Student: The target is a DUF1036 domain-containing protein from Hyphomicrobiales, possibly just one domain of it.

Target: MKQAITPATIGLGLFLASALPASADFRLCNNTASRTSISLAYTDGEIWVSEGWWNLKPGACETLVRGPLAAEFYYVYAMDERGGEWKGKAFMCTRDREFRILGREDCYVRGFDRTGFFEVDTGKEAKNWTVQLTDPAPQKPTP

Starting minibinder, 71 residues: QNENELLVRVGDYDVTLRRKKNPDGEYVYSSARIDLPERGEHLLLAVLDGEISYDEAVEIVEALLKALLAQ

In silico complex, binder last:
Amino acid sequence: MKQAITPATIGLGLFLASALPASADFRLCNNTASRTSISLAYTDGEIWVSEGWWNLKPGACETLVRGPLAAEFYYVYAMDERGGEWKGKAFMCTRDREFRILGREDCYVRGFDRTGFFEVDTGKEAKNWTVQLTDPAPQKPTP
Amino acid sequence: QNENELLVRVGDYDVTLRRKKNPDGEYVYSSARIDLPERGEHLLLAVLDGEISYDEAVEIVEALLKALLAQ
Repeated sequence: MKQAITPATIGLGLFLASALPASADFRLCNNTASRTSISLAYTDGEIWVSEGWWNLKPGACETLVRGPLAAEFYYVYAMDERGGEWKGKAFMCTRDREFRILGREDCYVRGFDRTGFFEVDTGKEAKNWTVQLTDPAPQKPTP
Repeated sequence: QNENELLVRVGDYDVTLRRKKNPDGEYVYSSARIDLPERGEHLLLAVLDGEISYDEAVEIVEALLKALLAQ
């Protein structure tokens, strides 16, 4: 009678799944029929940054900030090719060409535009955020 | 609860509408935030030129939710 001790009862190794942080991206989608141009602003508490432009075709999306998000508040300005705007009361410096601008004071003196951004409060939750730029619905449906 | 936000129920979701008063004293709406816990996502609908009626804001939210729930 052969006695076999099988030390190989350790089946599949226990995988310690690394708790990778969930991606908590800040994304923006153009849910309109027009091309849009987007600027983003944020602060680390000491220096404000504004940057642009992301240019999005109808239906396109972009990740503006890859997570995890370092700031609670992000600021967005957008315009479409027909001159419509998504804006707010948080003023930042911008310009017509591609830019990354430090500081939000003295925009005109520095040769920039002074542009109102809307605020997105991402809260204290580390989740994905999607901003959808949209049109108002038509007054009545097309046949 | 604050005057610039209105919490409404649309379908099974709580929706926070951002608003302001126009010179006539009526509210106009600029965005809607929808929390989608089943997708792990927060969604902000930002409306072009940001001055739509309450009914228009709800209609846009309803259309989005219908599209998401269908797929």

Where do they meet?

Tutor: The binder's fourth strand pairs with the target strand running from Asn128 to Thr134. The following binder loop reaches target Gly84, Glu85 and Trp86, and the binder's helix lies by target Pro136. All structures and binding outcomes here are computational estimates, and none has been measured. Each mutant is made from, and compared with, the best design so far, called the reference.

Student: Binder Leu48, in that loop, rests against target Gly84, Glu85, Trp86 and Asp135 and pairs its backbone with Thr134. What does L48Y do?

Tutor: It is predicted to weaken binding greatly. Tyrosine only grazes target Trp86 and Thr134, and contacts farther along the strand disappear. The ring probably fits less readily than leucine here.

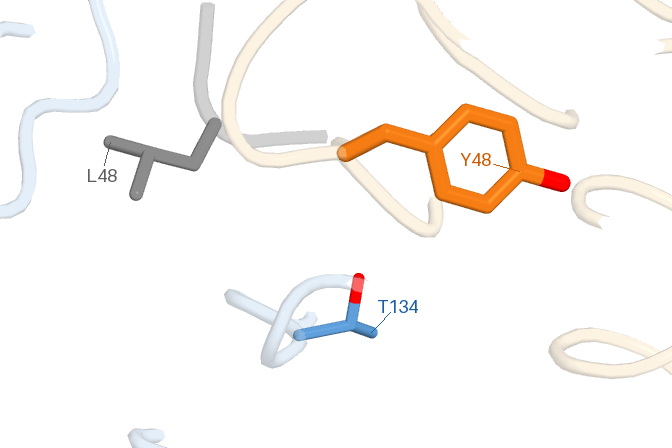
L48Y near target Thr134, with the old binder laid onto the new pose; the old side chain is gray, the new one orange and target residues blue. In every panel, a dashed line is a polar contact in that particular model; the description keeps to bonds found in a majority of the models.

Student: Binder Leu44 touches target Val120 and Val131, and its strand neighbor Leu45 touches target Gln132. What about changing both along with Leu48, in L44K/L45K/L48K?

Tutor: Predicted binding is far weaker, and no reliable bound arrangement emerges. Swapping three nonpolar side chains for positive charges probably costs hydrophobic packing, though no single edit can be blamed.

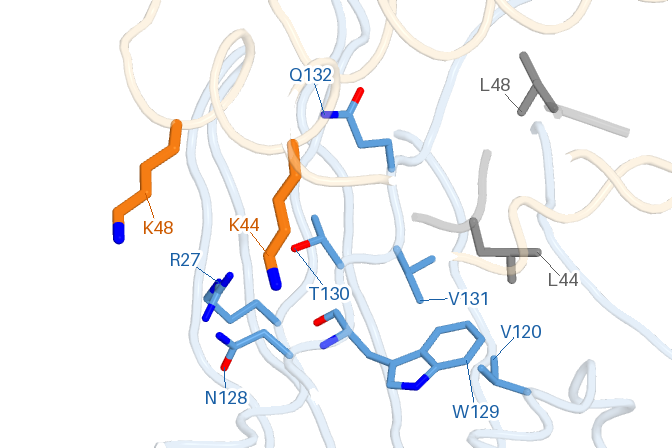
L44K and L48K laid onto the reference's pose, with target residues including Val120, Val131 and Gln132.

Student: And L48W, at the leucine beside target Trp86?

Tutor: It underperforms badly in silico. The new tryptophan lies against target Pro136, giving up leucine's contacts, and backbone pairing with target Thr134 is lost. It seems too bulky for leucine's place.

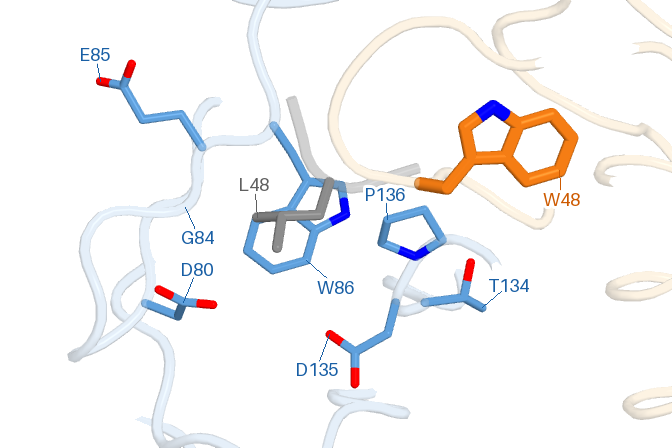
L48W with target residues including Gly84, Trp86, Thr134 and Pro136.

Student: Binder Ile52, a loop residue, leans on target Pro136. How does I52W fare?

Tutor: The edit is predicted to impair binding. Tryptophan only brushes target Thr134 and Pro136, and binder Ile60 also loses that proline. The large ring may disturb how both isoleucine positions meet it.

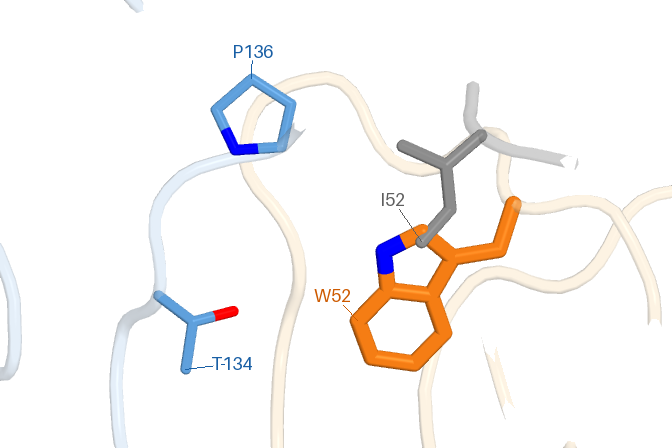
I52W beside target Thr134 and Pro136.

Student: On the binder's helix, Leu64 just reaches target Gln132. What happens with L64D?

Tutor: It is computed to be highly unfavorable, and the binder can no longer be placed with confidence. So faint a contact hardly explains that. Perhaps aspartate, charged and poor at forming helices, unsettles the binder's own packing.

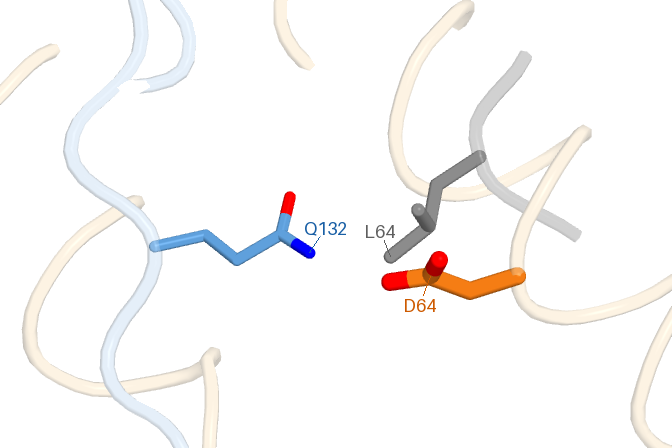
L64D laid onto the reference's pose, near target Gln132.

Student: Binder His42, in the pairing strand, hydrogen-bonds to target Glu125 and lies against Lys127 and Trp129. What about H42M?

Tutor: It is predicted to strengthen binding, and this mutant becomes the reference. Methionine loses the Glu125 bond but keeps the other two contacts and the backbone pairing, while binder Asp35 gains a salt bridge to target Lys127. A flexible nonpolar chain probably suits the tryptophan ring and the lysine's hydrocarbon stem.

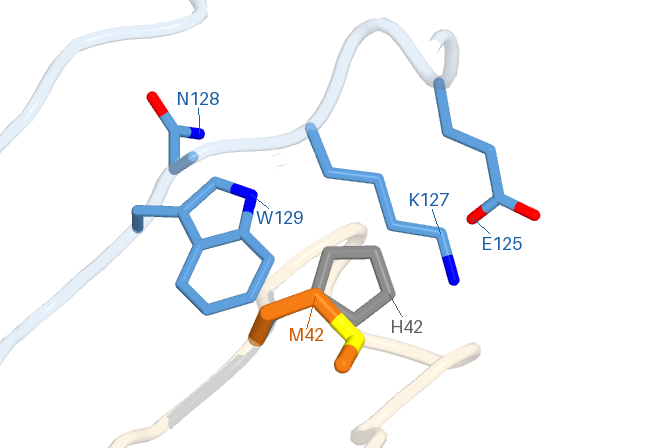
H42M with target Glu125, Lys127, Asn128 and Trp129.

Student: Arg33, on the binder's third strand, also touches target Trp129. Does R33I matter?

Tutor: Predicted binding is about the same, so Arg33 stays. Isoleucine touches the same ring, suggesting that this contact needs no positive charge.

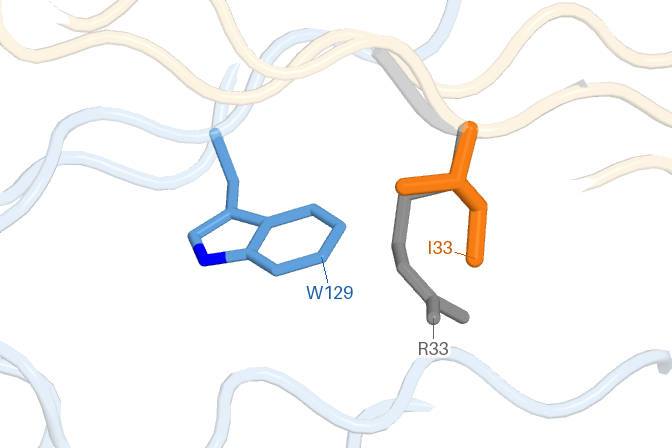
R33I beside target Trp129.

Student: Binder Leu43 sits against target Thr130, Leu45 against target Gln132, and Leu48 by target Trp86. What comes of L43Y/L45D/L48Y?

Tutor: Together they are predicted to impair binding severely. Yet Tyr43 still touches target Thr130, Asp45 hydrogen-bonds to target Gln132 and Thr134, and Tyr48 to target Asp80 and Gly84. Binder Glu41 does lose its bond to target Thr130. The new bonds may not repay the cost of taking polar groups out of water, but the contacts give no clear explanation.

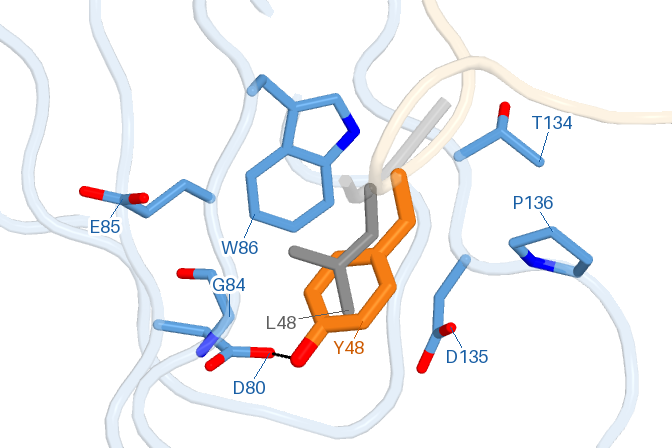
L48Y in this combined mutant, with target residues including Asp80, Gly84 and Trp86.

Student: Besides bonding to target Thr130, binder Glu41 touches target Asn128. What does E41G do?

Tutor: Predicted binding is much weaker, with no dependable placement of the binder. Glycine removes those side-chain contacts, and its flexibility may also loosen the pairing strand.

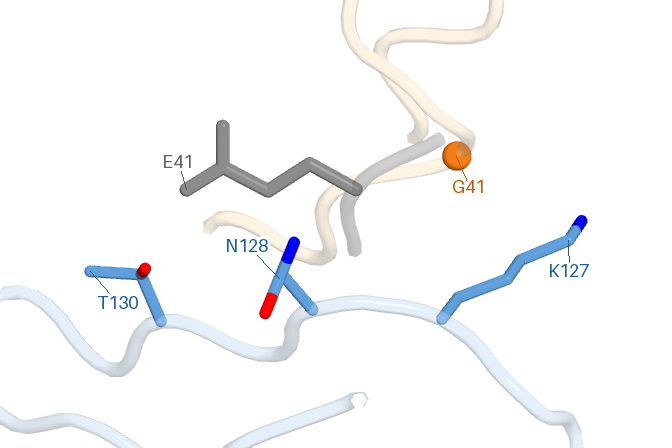
E41G with target Lys127, Asn128 and Thr130.

Student: In the reference, binder Leu48 touches target Gly84, Glu85, Trp86 and Pro136. How about L48N?

Tutor: This mutant underperforms in silico. Asparagine keeps target Trp86 and the Thr134 backbone pairing and adds a hydrogen bond to Asp135, but loses the other packing. Binder Asp49 also comes close to the similarly charged target Glu85. Leucine's nonpolar coverage appears worth more than the added bond.

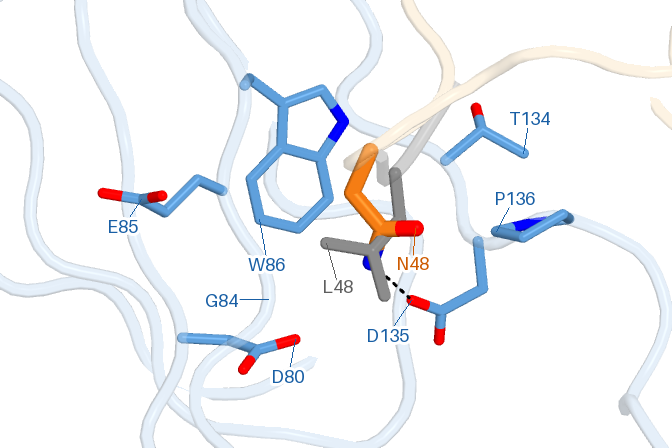
L48N with target residues including Glu85, Trp86, Thr134 and Asp135.

Student: Binder Ile60, in the helix, rests on target Pro136. What if it changes with the leucines by target Thr130 and Trp86, in L43K/L48Y/I60P?

Tutor: The combination is computed to be very unfavorable. The binder shifts: Lys43 takes up backbone pairing with target Asn128 and Thr130, Tyr48 and Pro60 meet target Thr134, and the salt bridge to target Lys127 disappears. Proline may distort the helix, though L48Y was already costly alone in the starting design.

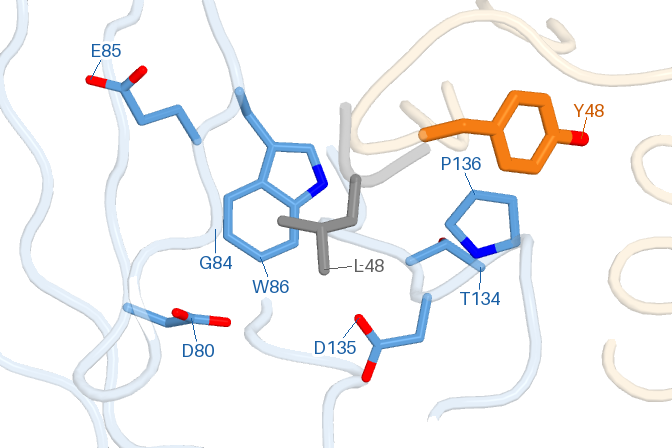
L48Y within L43K/L48Y/I60P, with target residues including Trp86, Thr134 and Pro136.

Student: Binder Glu59, also helical, only skims target Gln139. And E59H?

Tutor: Predicted binding hardly moves, and the reference stands. Histidine finds no lasting partner on the target, so the position looks peripheral.

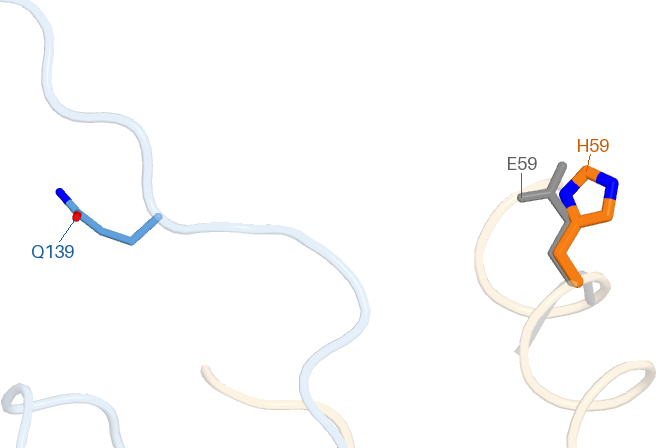
E59H with target Gln139.

Student: Binder Gly40 pairs with the backbone of target Asn128. Binder Ala46 touches target Phe118 and bonds through its backbone to Trp86, Gln132 and Thr134. What about G40N/A46P/I60V, which also changes the isoleucine on target Pro136?

Tutor: It is computed to be roughly neutral and is not kept. Asn40 adds contacts with target Ala126 and Lys127, Pro46 nestles against target Trp86, Phe118 and Val131, and Val60 touches target Ala137. Alanine's backbone bonds and packing on target Pro136 are lost, so gains and losses may cancel.

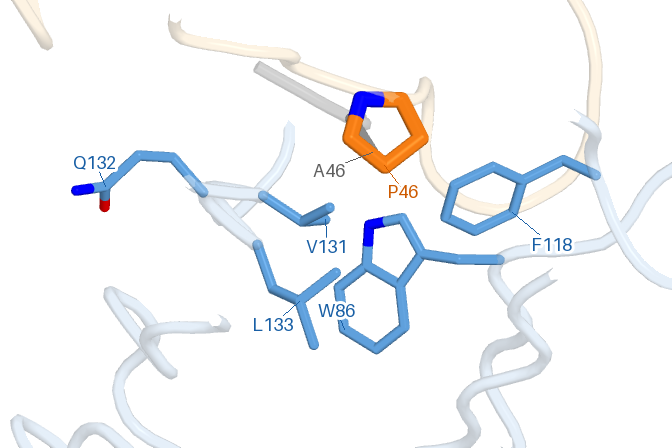
A46P with target Trp86, Phe118, Val131, Gln132 and Leu133.

Student: G40N/A63E/L64Y changes that same glycine plus binder Ala63 and Leu64, helix residues with no consistent target contact in the reference. How does it compare?

Tutor: It outperforms the reference in silico and replaces it. Asn40 keeps the backbone pairing and touches target Lys127. Tyr64 lies against target Gln132 and hydrogen-bonds to it, and binder Leu43 now reaches that glutamine too. Glu63 makes no lasting contact. Tyrosine's reach and hydroxyl plausibly help, but the three edits share the credit.

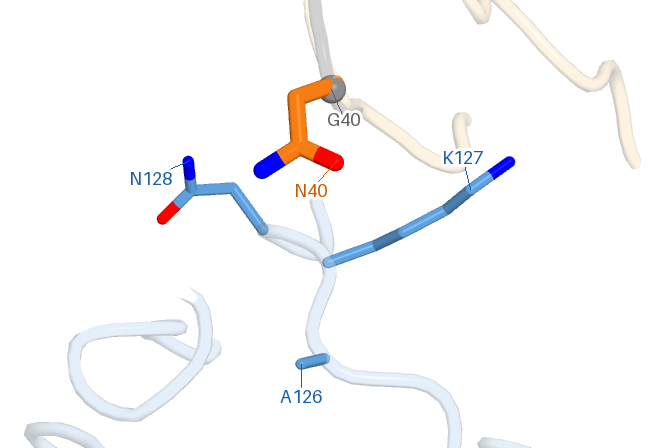
G40N with target Ala126, Lys127 and Asn128.

Student: Binder Leu44 now touches target Phe118 and Val131 while pairing with Thr130 and Gln132. What does L44S do?

Tutor: It is predicted to weaken binding. Serine keeps the pairing and Val131 but loses Phe118. It is probably too small and polar for this hydrophobic patch.

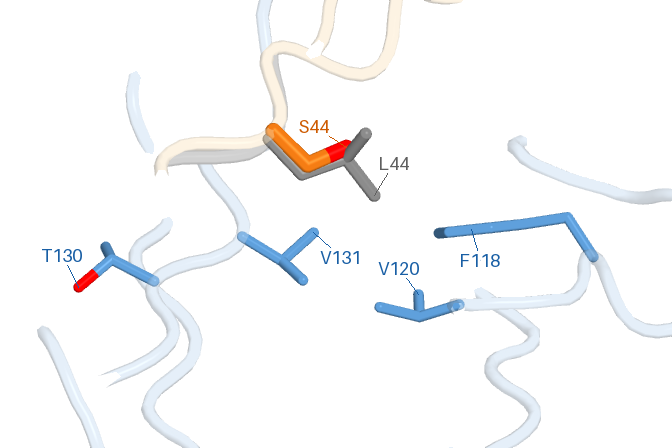
L44S with target Phe118, Val120, Thr130 and Val131.

Student: And L44V, facing the same patch?

Tutor: It performs about equally in silico, so Leu44 stays. Valine also loses target Phe118, but touches Trp129 and Val131 and keeps the pairing. This suggests that a nonpolar, strand-friendly side chain matters more than reaching Phe118.

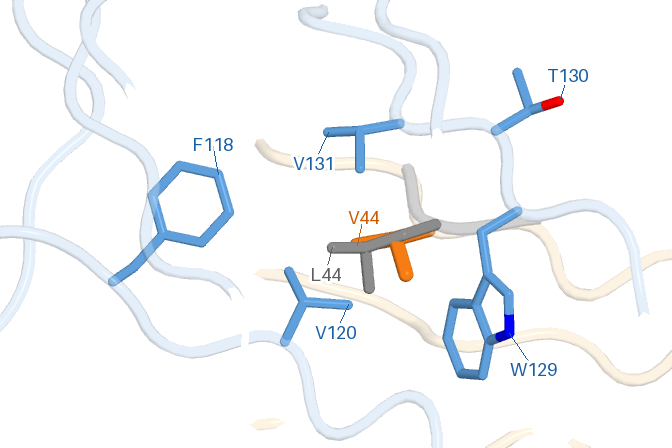
L44V with target Phe118, Val120, Trp129, Thr130 and Val131.

Student: What about I60A, shortening the binder side chain on target Pro136?

Tutor: Predicted binding is essentially unchanged, and Ile60 stays. Alanine has no persistent target contact, so that packing seems dispensable in this reference.

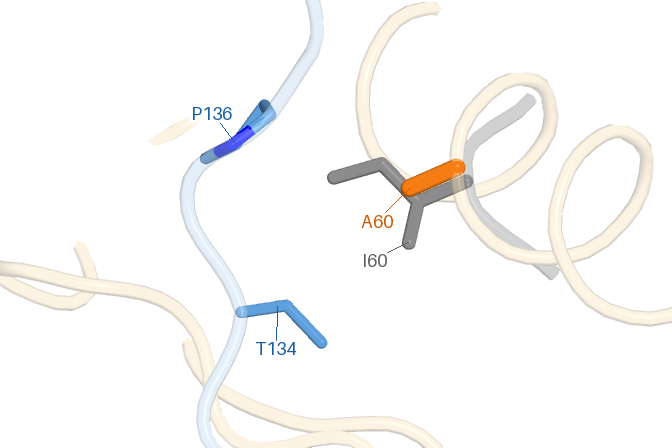
I60A with target Thr134 and Pro136.

Student: Which design comes out best overall?

Tutor: The one carrying G40N/H42M/A63E/L64Y. Its predicted binding is far stronger than the starting design's, and its interface is modelled with confidence.

Final sequence: QNENELLVRVGDYDVTLRRKKNPDGEYVYSSARIDLPERNEMLLLAVLDGEISYDEAVEIVEEYLKALLAQ

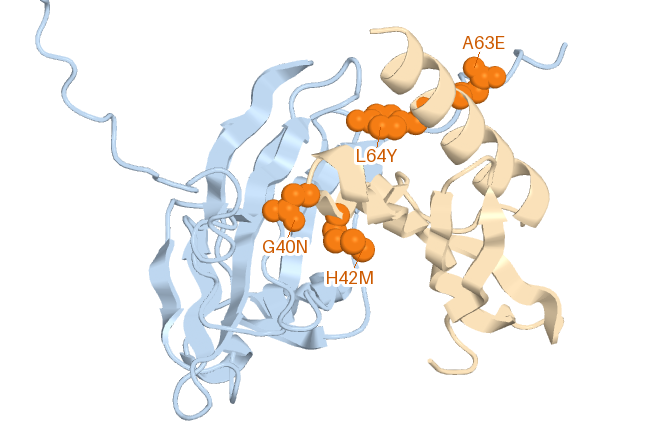
The final complex, with the target pale blue, the binder pale orange and side chains that differ from the start as orange spheres.

Student: So what does this target want from a binder?

Tutor: The predictions favor a strand paired with target Asn128 through Thr134, backed by moderately sized nonpolar side chains. That means methionine at binder position 42 against target Lys127 and Trp129, leucine or valine at 44 against target Val131, and leucine at loop position 48 against target Trp86. They also favor keeping binder Glu41 and Ile52. Binder Asn40, Glu63 and Tyr64 are supported as a set, while Leu43 and Leu45 change only in combinations, leaving their individual importance uncertain. Binder positions 33, 59 and 60 tolerate the single edits tried.

On the binder, the predictions argue against large rings at 48 or 52, asparagine at 48, serine at 44, glycine at 41, aspartate at 64 and a cluster of lysines in place of the interface leucines. Extra hydrogen bonds alone do not ensure stronger predicted binding.